Designing a minibinder against PTS lactose/cellobiose transporter subunit IIA

This site asks a binder to cover exposed aromatic and aliphatic side chains while also accommodating the histidines, serines and glutamates that lie among them. Burying the nonpolar groups is generally favorable, but a polar group that loses its water needs a new partner. The target is subunit IIA of a PTS lactose/cellobiose transporter from Bacillota, and the binder is a 75-residue miniprotein that meets it with two helices. All structures and outcomes here are computed, so the comparisons reflect predicted interface scores rather than measured affinities.

The target sequence is: MDTYETAFTLILNAGNSKSKSLMAIEEARDFNFDEAVSLIKEAREDLKSAHQTQTELIQGEARGEKSELSLILVHAQDHLTTAMIMIDQAEEFLNIYRLLSKVIKKEDLEG

The starting binder is: MSRAEREAKAEIWTGLAELYRRPAGRMLRQRAEEARTTGSPRERRRLEKLLPYAKQNVREELALLYGIVDALRRG

Folding the sequences together gives this model.
């Protein structure tokens, strides 16, 4: 797989992770905690190979590859970083909704 | 940058955008097919709820990539 295909694969995997993090927050808001946990786990799995992929892309950039590759690498790294932050945020929202579920009903959150 | 140079770069970026669009499209079609064929009501609900998030993410990425193409062609 060439370097461009590798970078776009990272972008796709990070996007899938972000989608699962967003849905996990939605599920946690509905008090579907088992599903939210499962989605967070899958979001992490989508990123498991990303660190090795990111390292390989940075090393290729250091060797002076094409200028379009530099822009795509920055974009891919941005997606990876934001996806990792979104996982951490989803986990904290899960924690918050677990606490809220002890004192309020699901229909009260929906207004 | 000359008009010819901008068009050459626009064609490069069109090709790069396709390197994302093809696998992203396959992923979306696969999820849609899984939602249609699964025998699990829980998995169907999950896939149906996830697909709008995935479609929006792909749409935003394509807008970025083809926005580069459009900007190059405008000058």
């Amino acid at each position: 797989m060439d370097t461009y295909e590798t970078a776009f694969t990272l972008i796709l995997n990070a996007g899938n992770s972000k989608s699962k993090s967003l849905m996990a927050i939605e599920e946690a808001r509905d008090f579907n905690f088992d599903e939210a946990v499962s989605l967070i786990k899958e979001a992490r799995e989508d990123l498991k190979s990303a660190h090795q992929t990111q390292t390989e892309l940075i090393q290729g950039e250091a060797r002076g590859e094409k200028s379009e590759l530099s822009l795509i690498l920055v974009h891919a790294q941005d997606h990876l970083t934001t996806a990792m932050i979104m996982i951490d945020q989803a986990e904290e929202f899960l924690n918050i909704y677990r606490l809220l579920s002890k004192v309020i009903k699901k229909e009260d959150l929906e207004g | 940058m000359s008009r010819a140079e901008r068009e050459a770069k626009a064609e490069i970026w069109t090709g790069l955008a396709e390197l994302y669009r093809r696998p992203a499209g396959r992923m979306l079609r696969q999820r849609a097919e899984e939602a249609r064929t699964t025998g699990s009501p829980r998995e169907r609900r999950r896939l149906e709820k996830l697909l709008p998030y995935a479609k929006q993410n792909v749409r935003e990425e394509l807008a970025l990539l083809y926005g580069i193409v459009d900007a190059l062609r405008r000058g």

At the start, binder helix 1 lies against target Y4, F8, L12, E68, L71 and I72. Helix 2 runs from the glutamates around target M23, past S19, to H75 and H79. Each variant is made from the current lead and compared with it. Target residues are labeled as such, and all others belong to the binder.

The first variant is E61->I, in helix 2, where the glutamate rests against target I11 and H75 and hydrogen bonds to target H75 and H79. It is predicted to bind worse, and the starting design remains the current lead. The variant cannot be placed reliably on the target, so its contacts are unknown. Isoleucine's side chain cannot hydrogen bond, which suggests that the carboxylate matters to these histidines.

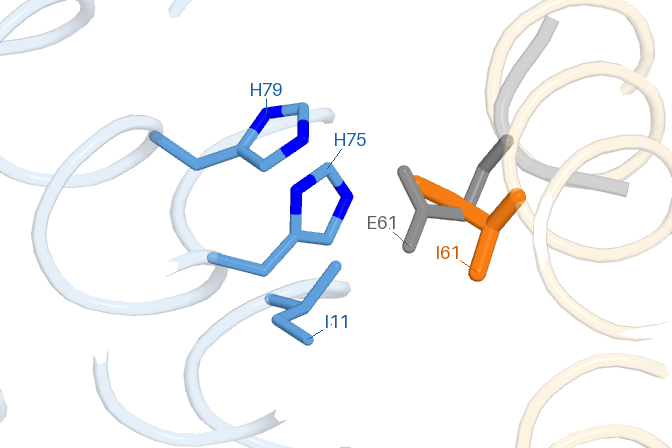
E61->I is shown beside target I11, H75 and H79, with the old side chain gray, the new one orange and the target residues blue. Each close-up shows one of several predicted models, with close polar atoms joined by dashes; the description keeps to bonds found in a majority of the models.

One turn along helix 2, L64->W replaces a leucine that leans on target H75. This variant is superior by the score and becomes the current lead. The tryptophan keeps that contact and also reaches target L71, so its broad ring probably buries surface that leucine leaves open. Elsewhere, N57 gains hydrogen bonds to target S19 and the backbone of target G15, while L16 loses target I72 and Y20 loses target I11.

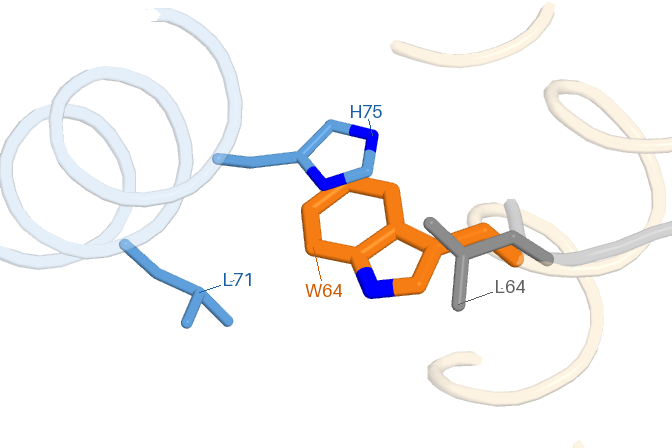
L64->W is shown with target L71 and H75.

Near the other end of helix 2, R45->V removes an arginine that forms a salt bridge with target E27. Predicted binding is about the same, and the substitution is not kept. Valine makes no lasting contact with the target, so the bridge seems to contribute little, as is common where water competes for the charges.

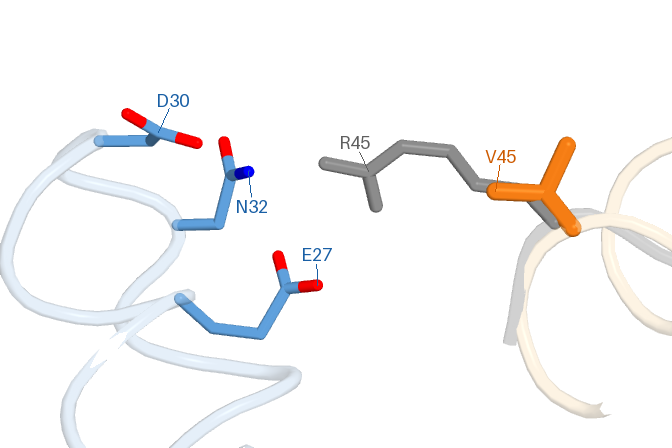
R45->V is shown with target E27, D30 and N32.

A54->I enlarges a helix 2 alanine that only grazes target S19. The variant is predicted to bind better, and I54 joins W64 in the current lead. Even so, the isoleucine merely brushes target N16 and S19. Y20 regains target I11 and Y53 gains a backbone hydrogen bond with target S19, but N57 loses its new hydrogen bonds. These contacts do not clearly explain the improvement.

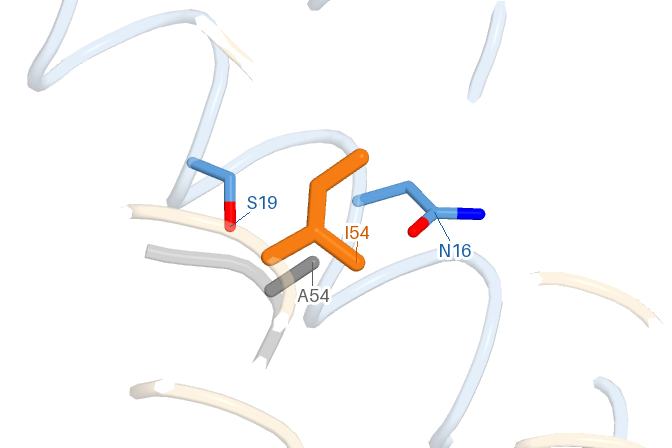
A54->I is shown with target N16 and S19.

In helix 1, A24->G takes the methyl group from an alanine in light contact with target L12. The result is inferior by the score, so alanine stays. Glycine remains just within reach of target L12, and contacts elsewhere are both gained and lost. Its poor helix propensity is a plausible cause, though the contacts do not settle the matter.

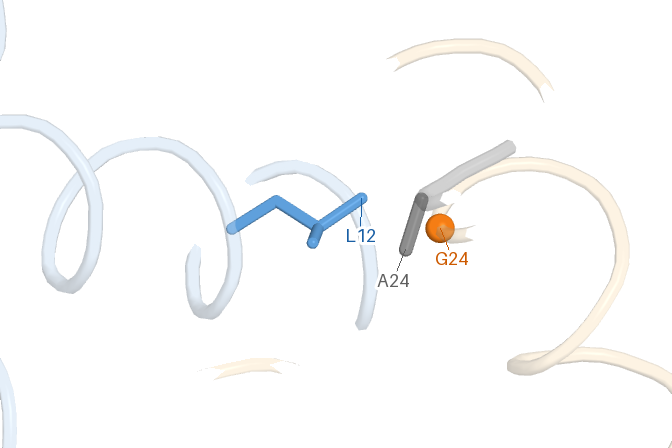
A24->G is shown with target L12.

W64->L puts the original leucine in place of the tryptophan lying against target L71 and H75, now with I54 present. It is predicted to bind worse, and W64 is retained. Leucine holds target H75 but loses L71, with no other contact changes, which supports the idea that the tryptophan's value lies in its reach.

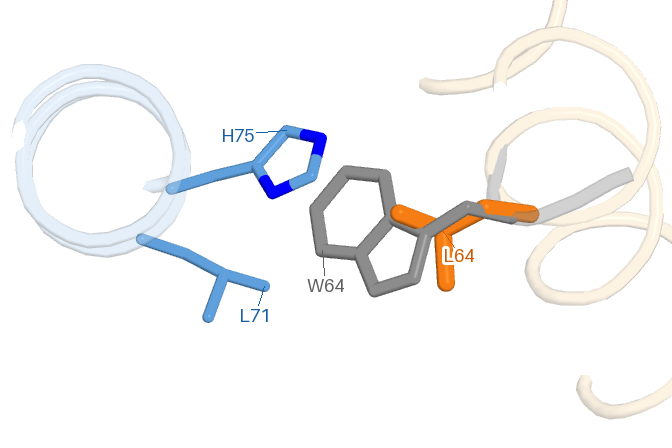
W64->L is shown with target L71 and H75.

P23->I changes a helix 1 proline that scarcely meets target L12. By the score this variant is superior, and the current lead now carries P23->I/A54->I/L64->W. The isoleucine settles against target E5, F8 and L12. Among other shifts, L19 gains target Y4 and R46 gains target M23, while Y20 loses target I11 and K49 loses its salt bridge to target E26. A compact aliphatic side chain seems to fit this patch, and removing proline may also make the helix more regular.

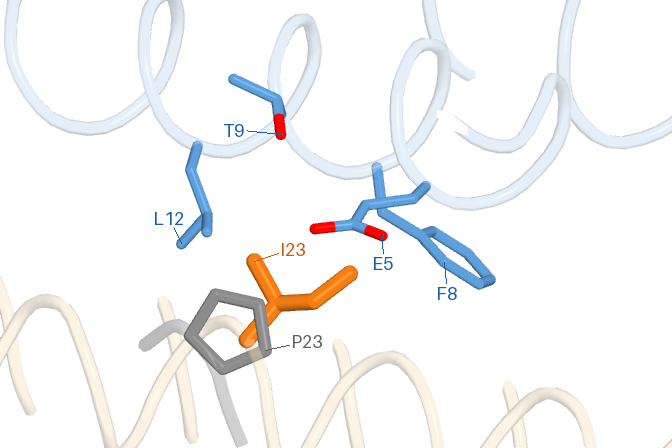
P23->I is shown with target E5, F8, T9 and L12.

Earlier in helix 1, I12->E introduces a charge where isoleucine touches target E68. The score is essentially unchanged, and I12 stays. The glutamate forms a salt bridge with target K66 but also sits near the negative charge of target E68, so attraction and repulsion may cancel.

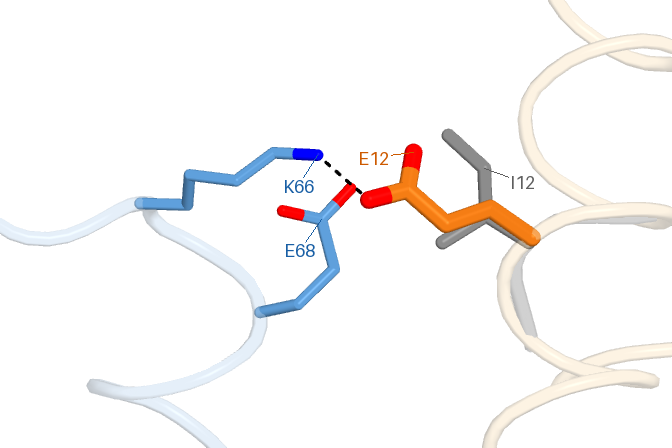
I12->E is shown with target K66 and E68.

E61->R reverses the charge of the glutamate that contacts target I11 and hydrogen bonds to target H75 and H79. This variant is predicted to bind worse and is set aside. Arginine lies against all of these residues and still hydrogen bonds to target H75, but the bond to target H79 is gone, as are those from N57 to target G15 and S19. Together with the isoleucine result, this suggests that the histidines prefer a carboxylate able to accept hydrogen bonds from both.

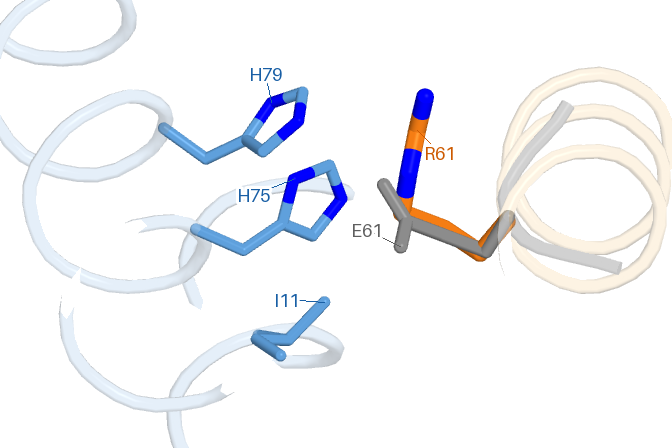
E61->R is shown with target I11, H75 and H79.

I23->F puts an aromatic ring where isoleucine contacts target E5, F8 and L12. It is inferior by the score, and I23 is kept. Phenylalanine retains only target E5, and L16 also loses its contact with target F8. The rigid ring is probably the wrong shape for this space, and may disturb the neighboring packing.

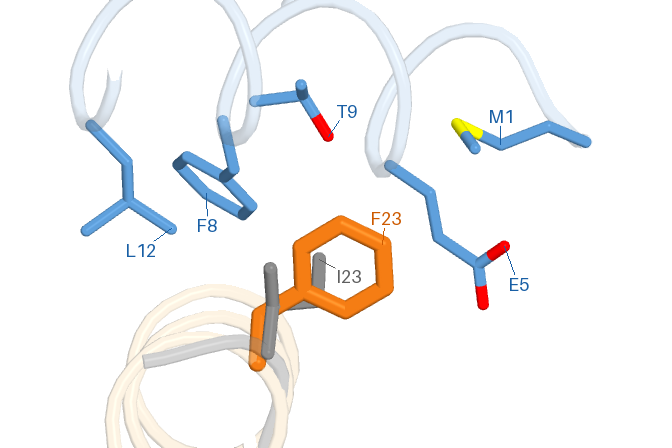
I23->F is shown with target residues including E5, F8 and L12.

R45->K keeps the positive charge at the position that pairs with target E27. The prediction is level with the current lead, which retains arginine. Like valine, lysine finds no persistent partner on the target, further evidence that this salt bridge is dispensable.

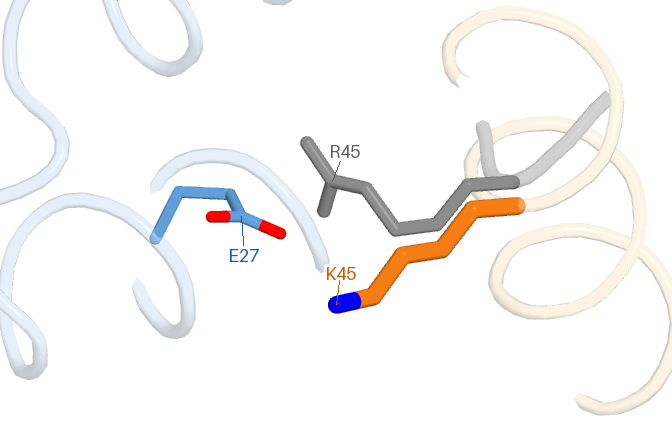
R45->K is shown with target E27.

Next door, R46->K alters an arginine that lies on target M23 and L39, forms salt bridges with target E35 and E42, and hydrogen bonds to target S38. Predicted binding hardly changes, and R46 remains. Lysine preserves the packing and the bridge to target E42 while giving up the other polar contacts. Those evidently add little to the score.

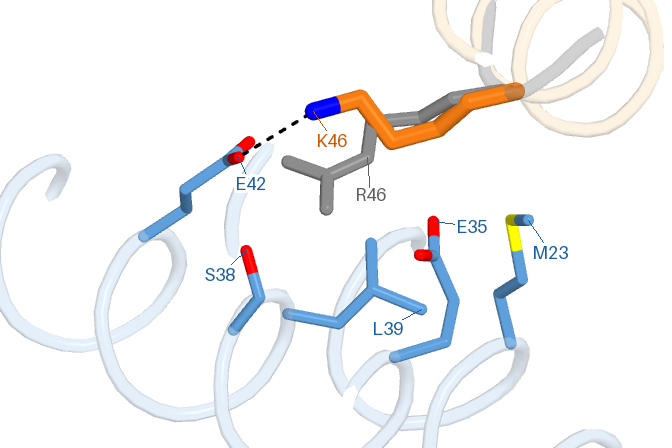
R46->K is shown with target M23, E35, S38, L39 and E42.

L16->D places a carboxylate in helix 1 where leucine sits against target Y4, F8 and E68. The variant is predicted to bind worse, so leucine stays. Aspartate keeps only the packing with target F8 and brings its charge close to target E68, which loses its salbridge partner, binder K9. The likely costs are charge repulsion and the desolvation of an acid beside an aromatic ring.

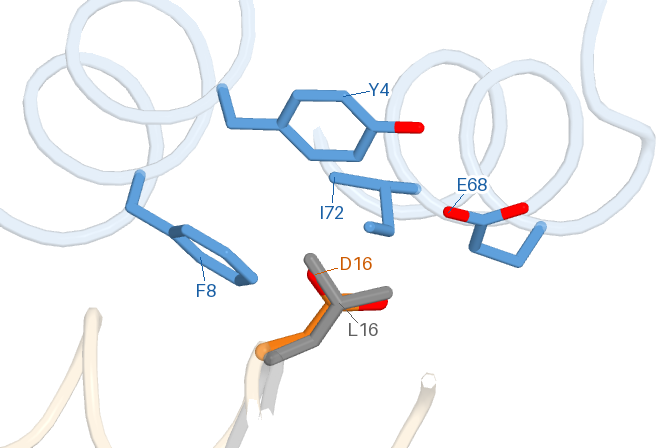
L16->D is shown with target Y4, F8, E68 and I72.

One turn away, W13->H shrinks a ring system that spans target E68, L71 and I72. The score marks this variant as inferior, and W13 is retained. Histidine reaches only target E68. The smaller, more polar ring presumably leaves target L71 and I72 poorly covered, much as W64->L gives up contact with target L71 from the other helix.

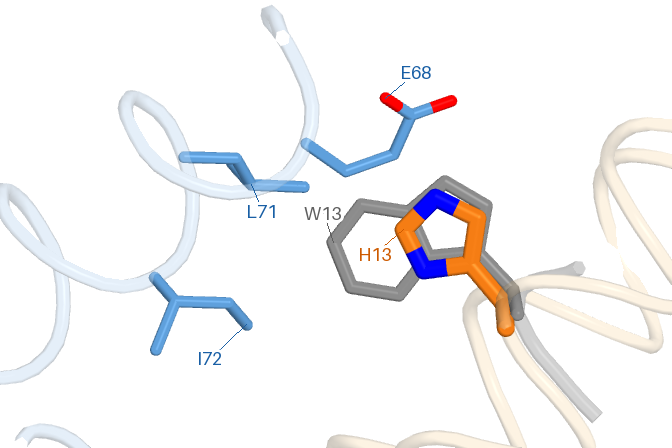
W13->H is shown with target E68, L71 and I72.

I12->M exchanges the branched side chain touching target E68 for a flexible, unbranched one. The two designs score about equally, and the current lead is unchanged. Methionine makes the same contact, and since glutamate is also tolerated, this position appears undemanding.

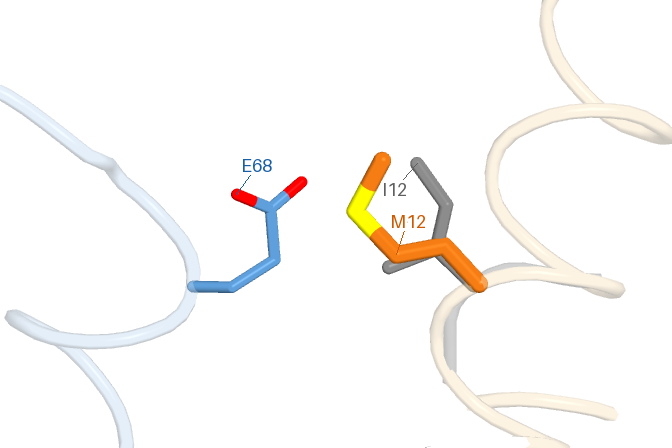
I12->M is shown with target E68.

In helix 2, K49->W replaces a lysine that rests on target M23 and pairs with target E27. There is no appreciable change in predicted binding, so K49 stays. Tryptophan spreads over target L22, M23 and E26 but cannot form the salt bridge. The added packing may simply offset the loss of a positive charge near an acidic surface.

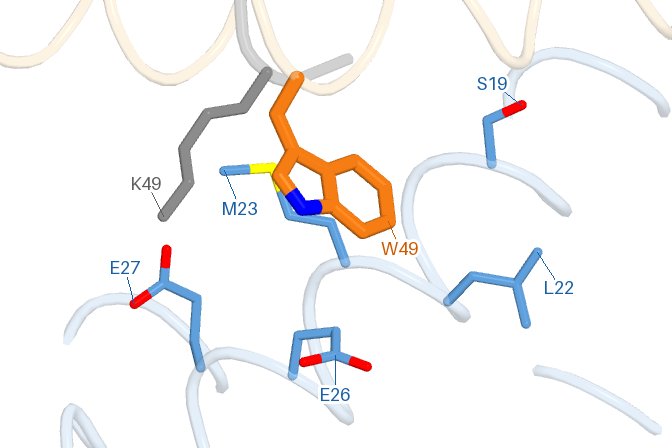
K49->W is shown with target S19, L22, M23, E26 and E27.

R46->N shortens and neutralizes the arginine that contacts target M23, S38 and L39 and bridges to target E35 and E42. It scores on a par with the current lead and is not carried forward. Asparagine still touches target M23 and hydrogen bonds to target E35. With lysine also tolerated, neither arginine's length nor its charge appears essential here.

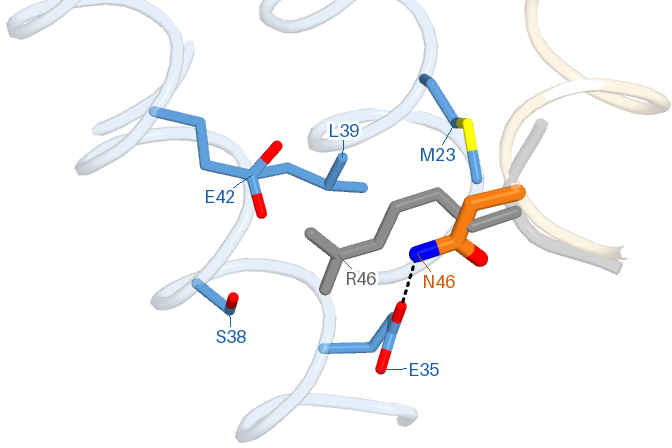
R46->N is shown with target M23, E35, S38, L39 and E42.

L65->M changes the helix 2 leucine that meets target F8. The outcome is effectively a tie, and leucine remains. Methionine keeps that contact, although farther along the interface R46 and K49 lose their packing against target M23, and L50 against target S19. Either nonpolar side chain seems adequate beside the aromatic ring.

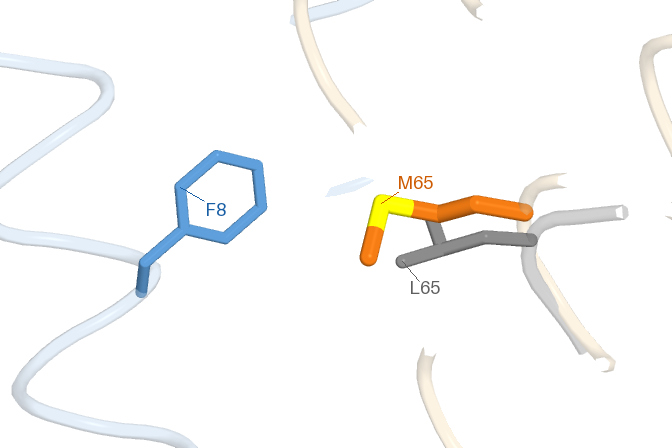
L65->M is shown with target F8.

R31->I removes a helix 1 arginine whose positive charge lies near that of target K20. Predicted binding stays much the same, and the substitution is not adopted. Isoleucine has no consistent contact with the target. Y53 and N57 gain contacts, while R46 loses its packing on target M23 and L39. The repulsion may have been weak, or these shifts may mask its removal.

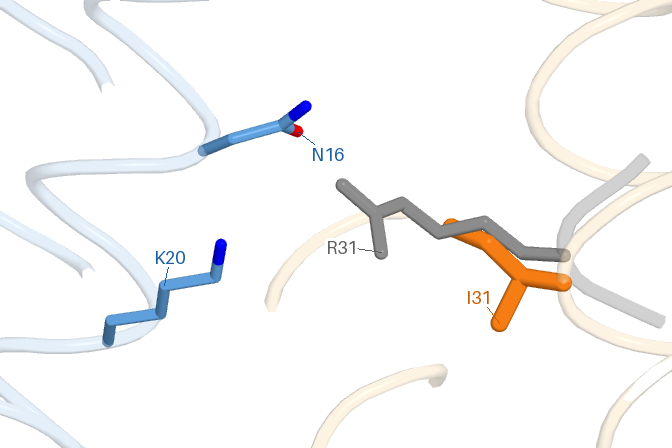
R31->I is shown with target N16 and K20.

The best design overall carries P23->I/A54->I/L64->W. It is predicted to bind far better than the starting design, and its interface is modelled with confidence.

Its sequence is: MSRAEREAKAEIWTGLAELYRRIAGRMLRQRAEEARTTGSPRERRRLEKLLPYIKQNVREELAWLYGIVDALRRG

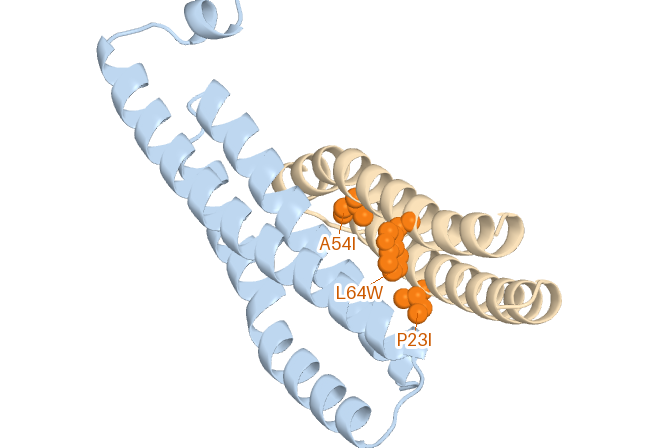
The whole final complex is shown with the target pale blue, the binder pale orange and the side chains that differ from the start as orange spheres.

The predictions favor a binder that covers the target's nonpolar patches with side chains of suitable shape. Around target Y4, F8 and L12, that means leucine at binder position 16 and isoleucine at 23, with leucine or methionine at 65. Around target L71, it means the large rings of W13 and W64. The polar contact with the best support is that of E61 with target H75 and H79. Isoleucine is also favored over alanine at 54, for reasons the contacts leave unclear.

Binder positions 12, 31, 45, 46 and 49 tolerate the substitutions tried, even where a salt bridge is lost, although each was changed only on its own. The predictions argue against an acid at 16, proline or phenylalanine at 23, glycine at 24, smaller side chains at 13 and 64, and a nonpolar or positive replacement for the glutamate at 61.